Client: What surface does this nanobody cover?

Consultant: A mostly helical patch of a YCII-related domain-containing protein from Peniophora. Nothing here is measured in a lab; structures and outcomes alike are computed.

Client: I number each chain sequentially, without an antibody scheme.

The target is MSAGAANLTSATTPSVKHKFVVWAPDQVDALTRRLSVREAHLKGAGQLKEKGILLYGGATLTPESIAAIQPSEKKMTGSMLLYEAESIDVIREIIEKDVYYVNNVWDTGKIVIAPFVGAMPWPAN

My starting template is DVQLQASGGGSVQAGGSLRLSCVASQNILTLRGMGWYRQVPGSQRERVALISKFGPKYAGSVEGRFTISRDNAKNSIYLQMNNLKPEDSAVYYCRAITDDLYWGQGTQVTVSS

Folding the sequences together gives this model.
Amino acid sequence: MSAGAANLTSATTPSVKHKFVVWAPDQVDALTRRLSVREAHLKGAGQLKEKGILLYGGATLTPESIAAIQPSEKKMTGSMLLYEAESIDVIREIIEKDVYYVNNVWDTGKIVIAPFVGAMPWPAN
Amino acid sequence: DVQLQASGGGSVQAGGSLRLSCVASQNILTLRGMGWYRQVPGSQRERVALISKFGPKYAGSVEGRFTISRDNAKNSIYLQMNNLKPEDSAVYYCRAITDDLYWGQGTQVTVSS
């Protein structure tokens, strides 16, 4: 540990951040409910992305949705999210206030939050 | 900023009933949701019931025995707890959800055999 106490502004200390993956399957028959609050969910996700906390996210689909031509034919079944934060408790709080959590779009008993380490560079946009 | 005042805890024999109340400092219709959580010392806090505009959801261990409700005029939620069991003994916390999370004070529920 270097002498970080020698810095000129002791009020600003870099925090160590970690990556966390979240796997959040939906409740059975949640699609209509998911769609009804999706705009609010995406707004919240956008704010977290702007802050650098949400790194990536998306909806899982039924396998049949891969062949769907129309967007309305794609059936969402859950969320996959990648976060960066100081601790798992921060991620837990983010998840617990999400409209998908609060409105039981996600099956809250099946949500998995795990620390994550990447094995390869992030894909290009 | 949401302030929450929970009440109604106490001691009861197994098979008995209790009703918890939680009063919020602002209009509960503007909240994303409200709920009840419980904690036994040395364990993680668990969600018991949550109510949103799409209605209530319950933990499996209390479904059919507990009922969450709200009274918009009194800015309150309630937890009616029937057929109480010793494993329901815990400190119960009211929670409010906006773009942030708020907790009330805990109220002790003790169910004796």
């Amino acid at each position: 540990m270097s002498a970080g106490a020698a810095n000129l502004t002791s009020a600003t200390t870099p925090s160590v951040k970690h990556k966390f993956v979240v796997w959040a399957p939906d409740q059975v028959d949640a699609l209509t409910r998911r769609l009804s609050v999706r705009e609010a969910h995406l707004k919240g996700a956008g704010q977290l992305k702007e802050k650098g906390i949400l790194l990536y996210g998306g909806a899982t689909l039924t396998p049949e949705s891969i062949a769907a031509i129309q967007p309305s034919e794609k059936k969402m079944t859950g969320s996959m999210l990648l976060y960066e934060a100081e601790s798992i408790d921060v991620i837990r709080e983010i998840i617990e206030k999400d409209v998908y959590y609060v409105n039981n779009v996600w099956d809250t008993g099946k949500i998995v939050i795990a620390p994550f380490v990447g094995a390869m560079p992030w894909p290009a946009n | 900023d949401v302030q929450l005042q929970a009440s109604g805890g106490g001691s009861v024999q197994a098979g008995g009933s209790l009703r918890l109340s939680c009063v919020a400092s602002q209009n509960i219709l503007t909240l994303r949701g409200m709920g009840w959580y419980r904690q036994v010392p040395g364990s993680q806090r668990e969600r018991v019931a949550l109510i949103s505009k799409f209605g209530p959801k319950y933990a499996g261990s209390v479904e059919g025995r507990f009922t969450i409700s709200r009274d918009n005029a009194k800015n309150s939620i309630y937890l009616q707890m029937n057929n109480l069991k010793p494993e329901d003994s815990a400190v119960y916390y009211c929670r409010a959800i906006t773009d942030d999370l708020y907790w009330g004070q805990g109220t002790q529920v003790t169910v004796s055999s």

In the nanobody, Arg32 touches target Lys97 and Val99, Ser52 touches target Val102 and Asn103, and Asp100 pairs with target Lys97. Does replacing Arg32 to Asn, Ser52 to Asn and Asp100 to Glu help or hurt?

Consultant: It is predicted to hurt badly. No reliable pose emerges, so the cause is unclear.

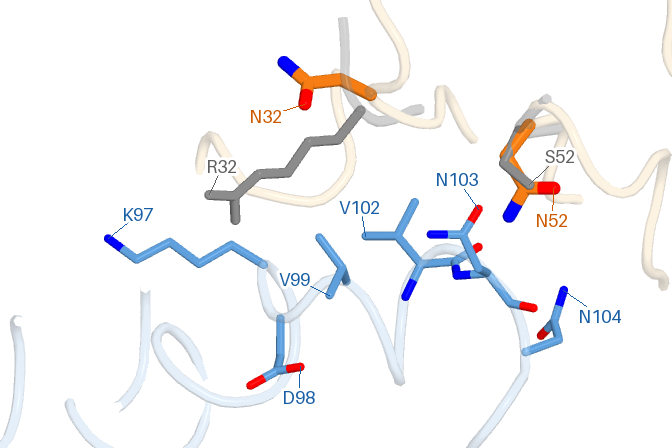
Arg32 to Asn and Ser52 to Asn on the earlier pose near target Lys97, Val99 and Asn103, with old side chains gray, new ones orange and target residues blue. These views use one predicted model apiece and draw its polar contacts as dashes; the text counts only contacts that most of the models share.

Client: Are Leu50 to Glu, Phe54 to His and Arg95 to Lys an upgrade or a downgrade? The originals meet target Val102, Arg33/Val37/Asn103 and Glu96, respectively.

Consultant: A large predicted downgrade, with uncertain placement. Making two hydrophobic contacts polar may be costly.

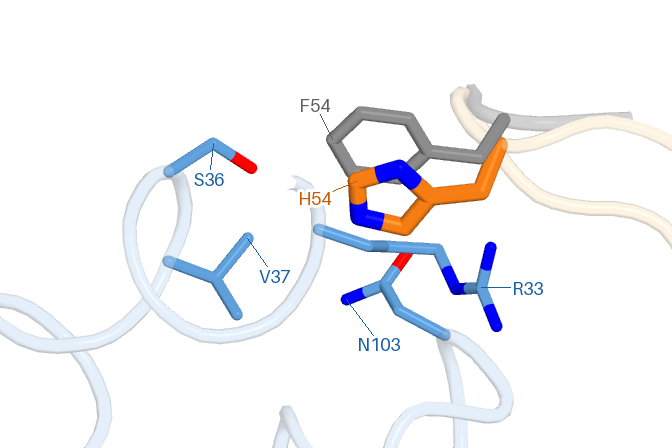
Phe54 to His on the earlier pose, near target Arg33, Val37 and Asn103.

Client: Do Arg32 to Gly, Ile97 to Thr and Asp100 to Glu make a better or worse binder? All three originals touch target Lys97.

Consultant: A much worse one, computationally, with no dependable pose. Threonine may cover less of target Val102 than isoleucine does.

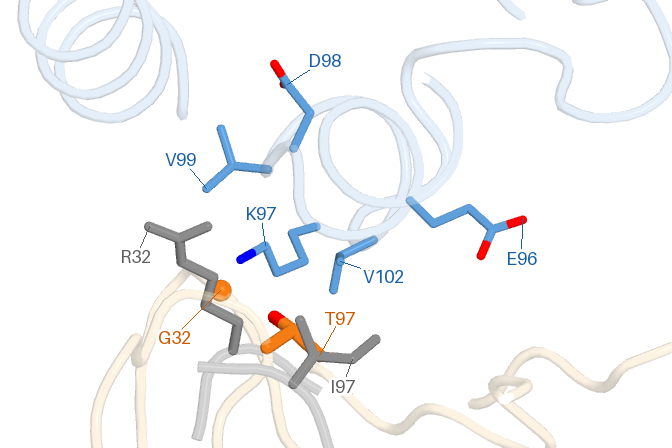
Ile97 to Thr and Arg32 to Gly near target Lys97, Val99 and Val102.

Client: After Arg32 to Leu and Ile97 to Val, at those same contacts, how well does it bind?

Consultant: Less well, the prediction says. Placement is doubtful, but hydrophobic character alone seems insufficient.

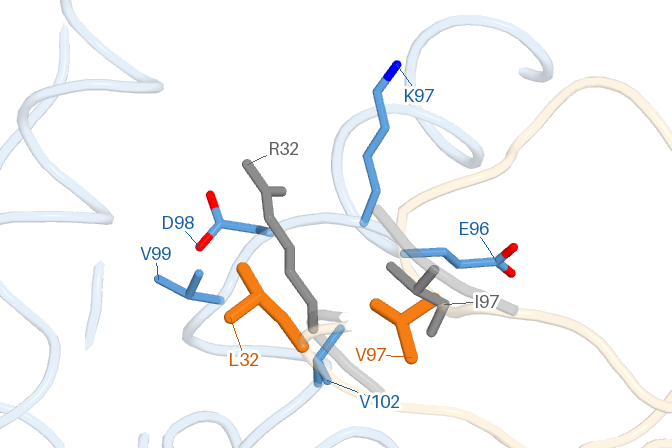
Arg32 to Leu and Ile97 to Val on the earlier pose, near target Lys97 and Val102.

Client: Do Leu31 to Phe, Lys57 to His and Leu101 to Arg help or hurt? Leu31 has no stable contact, Lys57 touches target Asn104, and Leu101 rests on target Glu93 and Lys97.

Consultant: They are predicted to help greatly, and this design becomes the template. His57 hydrogen-bonds to the backbone of target Tyr101 and Val102, Arg101 forms a salt bridge with target Glu93, and Phe31 stays clear. Framework Tyr37, Gln44 and Arg47 gain hydrogen bonds to target Glu96, Asp89 and Tyr101. The added polar pairing probably contributes, though no replacement is isolated.

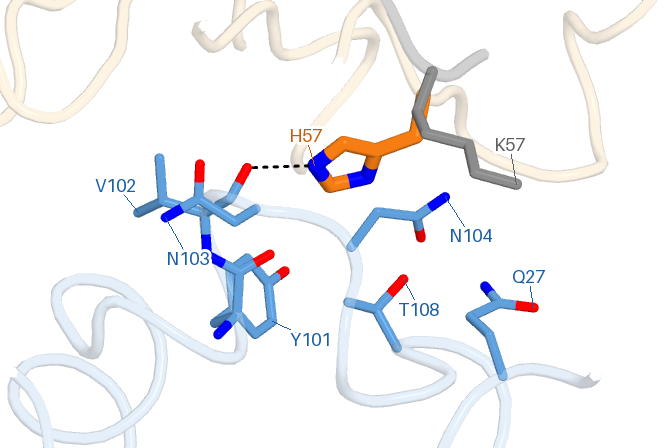
Lys57 to His near target Tyr101, Val102 and Asn104.

Client: Are Arg32 to Val, Lys53 to Leu and Asp99 to Glu an upgrade? Arg32 and Asp99's backbone both hydrogen-bond to target Lys97; Lys53 grazes target Val37 and Asn103.

Consultant: A steep predicted downgrade. Without a trustworthy pose, contacts cannot explain it.

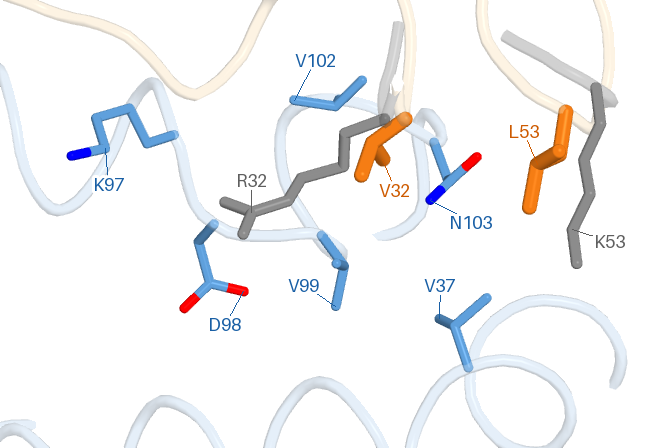
Arg32 to Val and Lys53 to Leu on the earlier pose, near target Val37, Val99 and Asn103.

Client: Better or worse with Arg32 to Leu, Arg95 to Lys and Arg101 to Lys? Arg32 touches target Lys97 and Val99, Arg95 pairs with target Glu93 and Glu96, and Arg101 with Glu93.

Consultant: Worse, as modelled. Leu32 rests on target Val99 and Val102, and Lys101 keeps its salt bridge. But Lys95 hardly reaches target Glu96, and Tyr37 loses its bond there. Weaker engagement of that glutamate may matter.

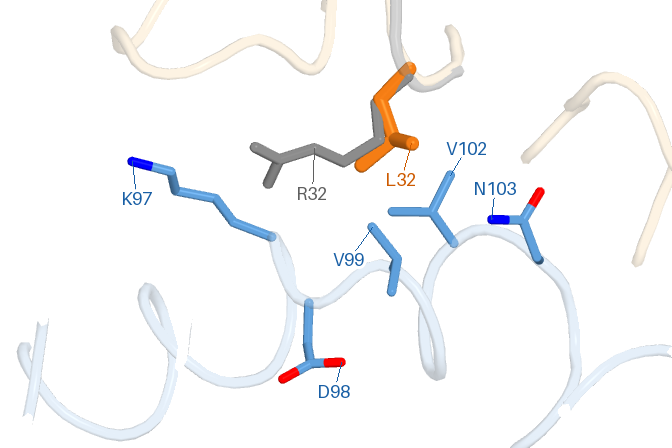
Arg32 to Leu near target Lys97, Val99 and Val102.

Client: How does it bind after Arg32 to Asn and His57 to Arg? Both originals hydrogen-bond to target backbone.

Consultant: Far less well is the expectation, with no convincing pose. Arginine may be too long for histidine's site.

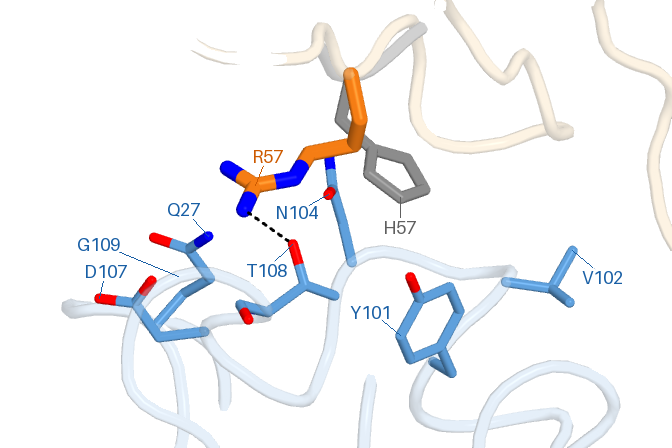
His57 to Arg near target Tyr101, Val102 and Asn104.

Client: Do Arg32 to Glu, Ser52 to Asn and His57 to Asn help or hurt? Besides those two backbone partners, this replaces the serine bonded to target Asn103.

Consultant: They hurt badly in the prediction. Docking is uncertain, but asparagine could crowd serine's position.

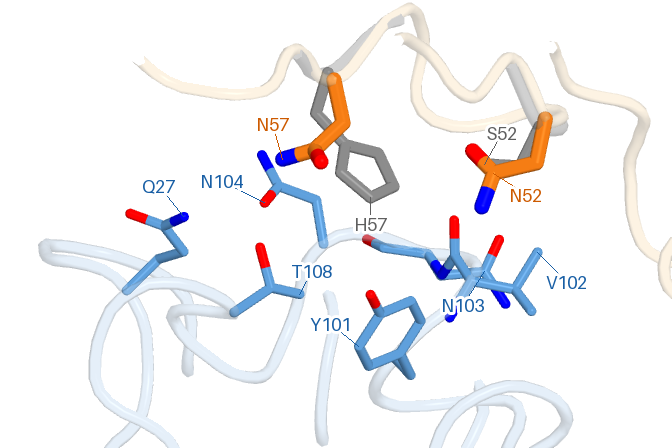
His57 to Asn and Ser52 to Asn on the earlier pose, near target Val102, Asn103 and Asn104.

Client: Upgrade or downgrade for Ile97 to Leu and Asp99 to Arg, where both originals touch target Lys97?

Consultant: A large computed downgrade, without a settled pose. Arginine might repel that lysine, and leucine branches differently from isoleucine.

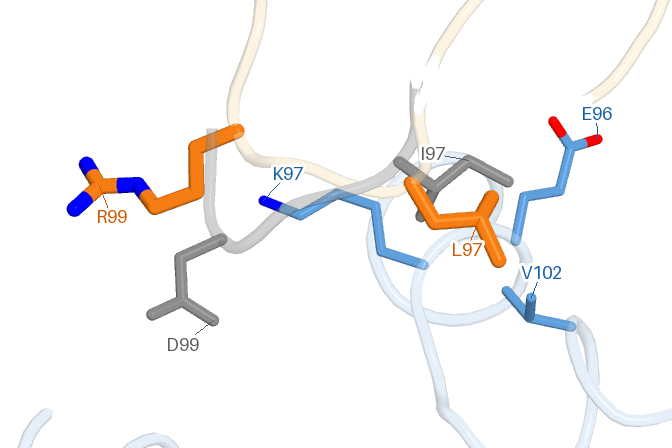
Ile97 to Leu and Asp99 to Arg on the earlier pose, near target Lys97 and Val102.

Client: Do Leu50 to Ile, Ser52 to Arg and Asp99 to Thr give a better binder? The originals now meet target Tyr101, Val102/Asn103 and Lys97.

Consultant: A much worse one is predicted. The pose is unreliable, though arginine plausibly overfills serine's space.

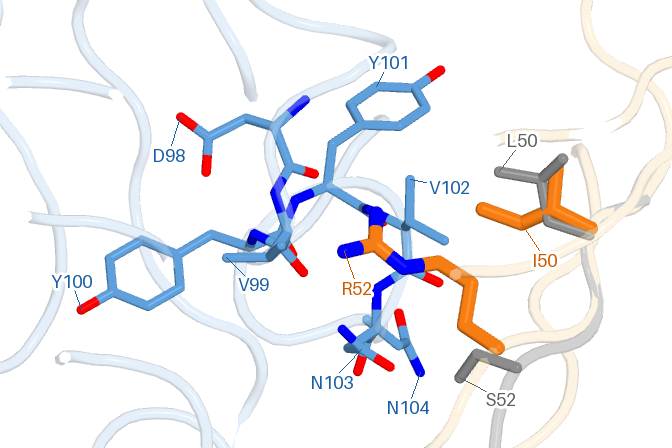
Ser52 to Arg and Leu50 to Ile on the earlier pose, near target Tyr101, Val102 and Asn103.

Client: How does it fare after Gly33 to Lys, Lys53 to Gln and Arg101 to Thr? Gly33 brushes target Val102, Lys53 skims target Val37 and Asn103, and Arg101 pairs with target Glu93.

Consultant: Binding is expected to fall sharply, and no clear pose forms. Lysine may not fit where glycine sits.

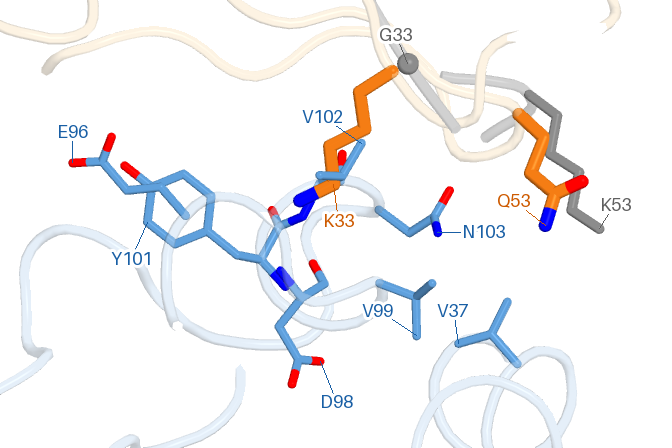
Lys53 to Gln and Gly33 to Lys on the earlier pose, near target Val37, Val102 and Asn103.

Client: Do Ser52 to Lys and Ile97 to Leu help or hurt? Both originals lie against target Val102.

Consultant: They hurt greatly, computationally, leaving placement uncertain. Every larger residue tried at binder position 52 accompanies a loss, suggesting limited room, though none comes alone.

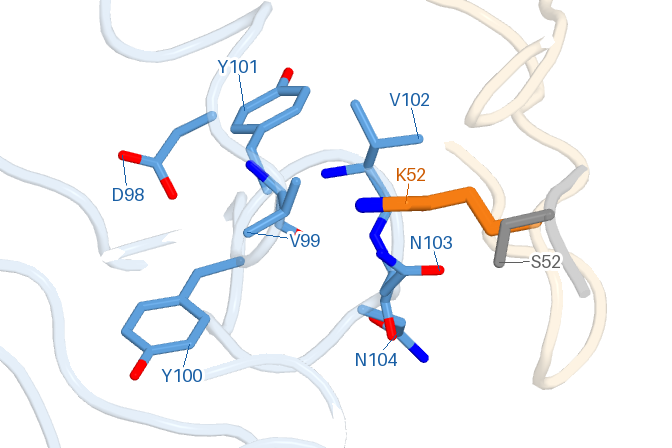
Ser52 to Lys on the earlier pose, near target Val102 and Asn103.

Client: Are His57 to Ile and Arg101 to Tyr an upgrade or a downgrade? The originals bond to the target's Tyr101/Val102 backbone and Glu93, respectively.

Consultant: Neither; a predicted sideways move, so the template stays. Ile57 only touches target Asn104, the new tyrosine lies on target Glu93 and Lys97, and Ser52 gains a bond to target Val102's backbone. These contacts may offset the lost polar ones.

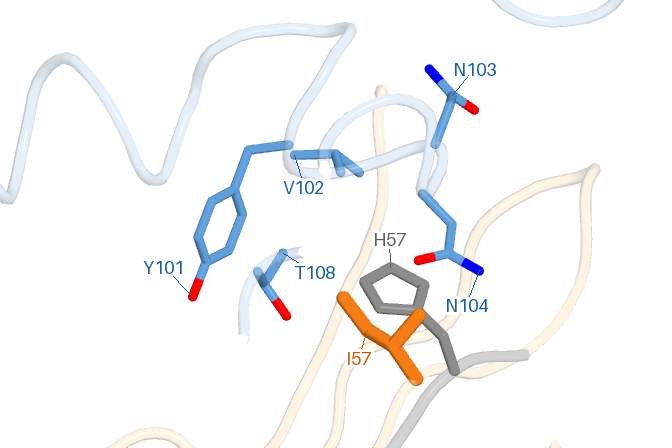
His57 to Ile near target Tyr101, Val102 and Asn104.

Client: Better or worse with Gly33 to Lys, Leu50 to Pro and Asp99 to Arg? The originals lie by target Val102, Tyr101 and Lys97.

Consultant: Far worse, as predicted, with no credible pose. Proline could distort the binder's strand, among other possible causes.

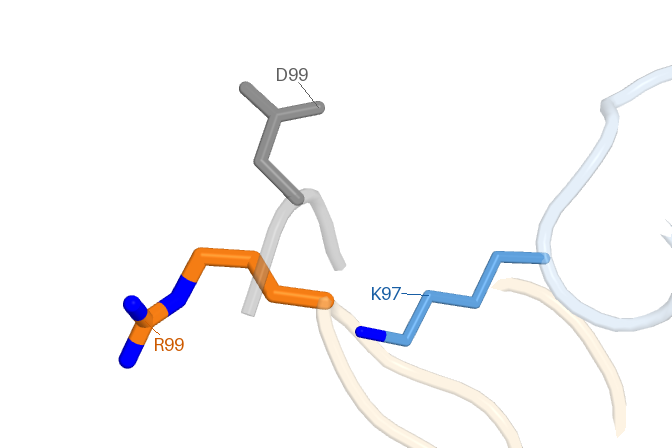
Asp99 to Arg near target Lys97.

Client: How well does it bind after Arg32 to Thr and Arg95 to Ser? Arg32 meets target Lys97 and Val99; Arg95 pairs with target Glu93 and Glu96.

Consultant: Better, by the prediction, making this the template. Thr32 rests on target Val102, and Ser95 makes no lasting contact. Ile97 and Asp99 let go of target Lys97, while Asp100 pairs with it despite nearing the like-charged target Glu93. Arg101 now bridges both target glutamates, perhaps making Arg95 dispensable. Neither replacement can take sole credit.

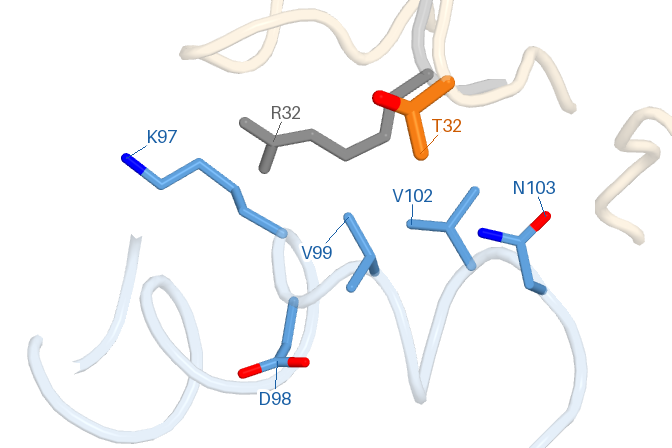
Arg32 to Thr near target Lys97, Val99 and Val102.

Client: Which design is best overall?

Consultant: That one, carrying Phe31, Thr32, His57, Ser95 and Arg101. Its predicted binding far exceeds the start's, with moderate confidence in the interface.

Its sequence is DVQLQASGGGSVQAGGSLRLSCVASQNILTFTGMGWYRQVPGSQRERVALISKFGPHYAGSVEGRFTISRDNAKNSIYLQMNNLKPEDSAVYYCSAITDDRYWGQGTQVTVSS

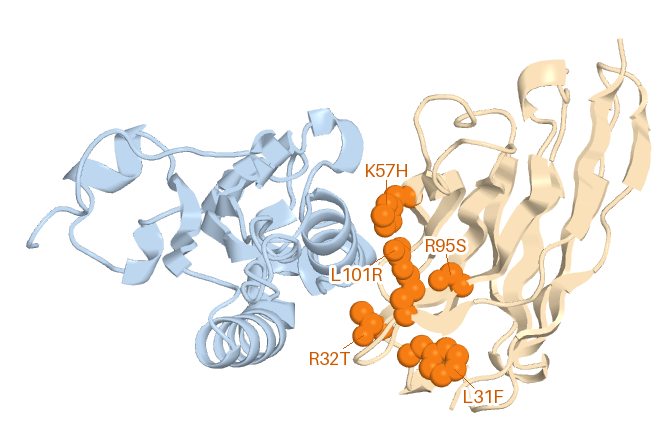
The final complex, with the target pale blue, the binder pale orange and changed side chains as orange spheres.

Client: What does this target want from a binder?

Consultant: The predictions favor compact packing around target Val102, from binder Thr32, Ile97 and a small Ser52 that also hydrogen-bonds to target Asn103. Hydrophobic Leu50 covers target Tyr101, and aromatic Phe54 covers target Arg33 and Val37. Binder Arg101 and Asp100 complement the target's Glu93, Glu96 and Lys97, while framework Tyr37, Gln44 and Arg47 add hydrogen bonds. His57 with Arg101 suits the site, but isoleucine with tyrosine does comparably.

They disfavor bulk at binder positions 33 and 52, and replacing Leu50, Ile97 or Asp99, although each warning comes from combined replacements.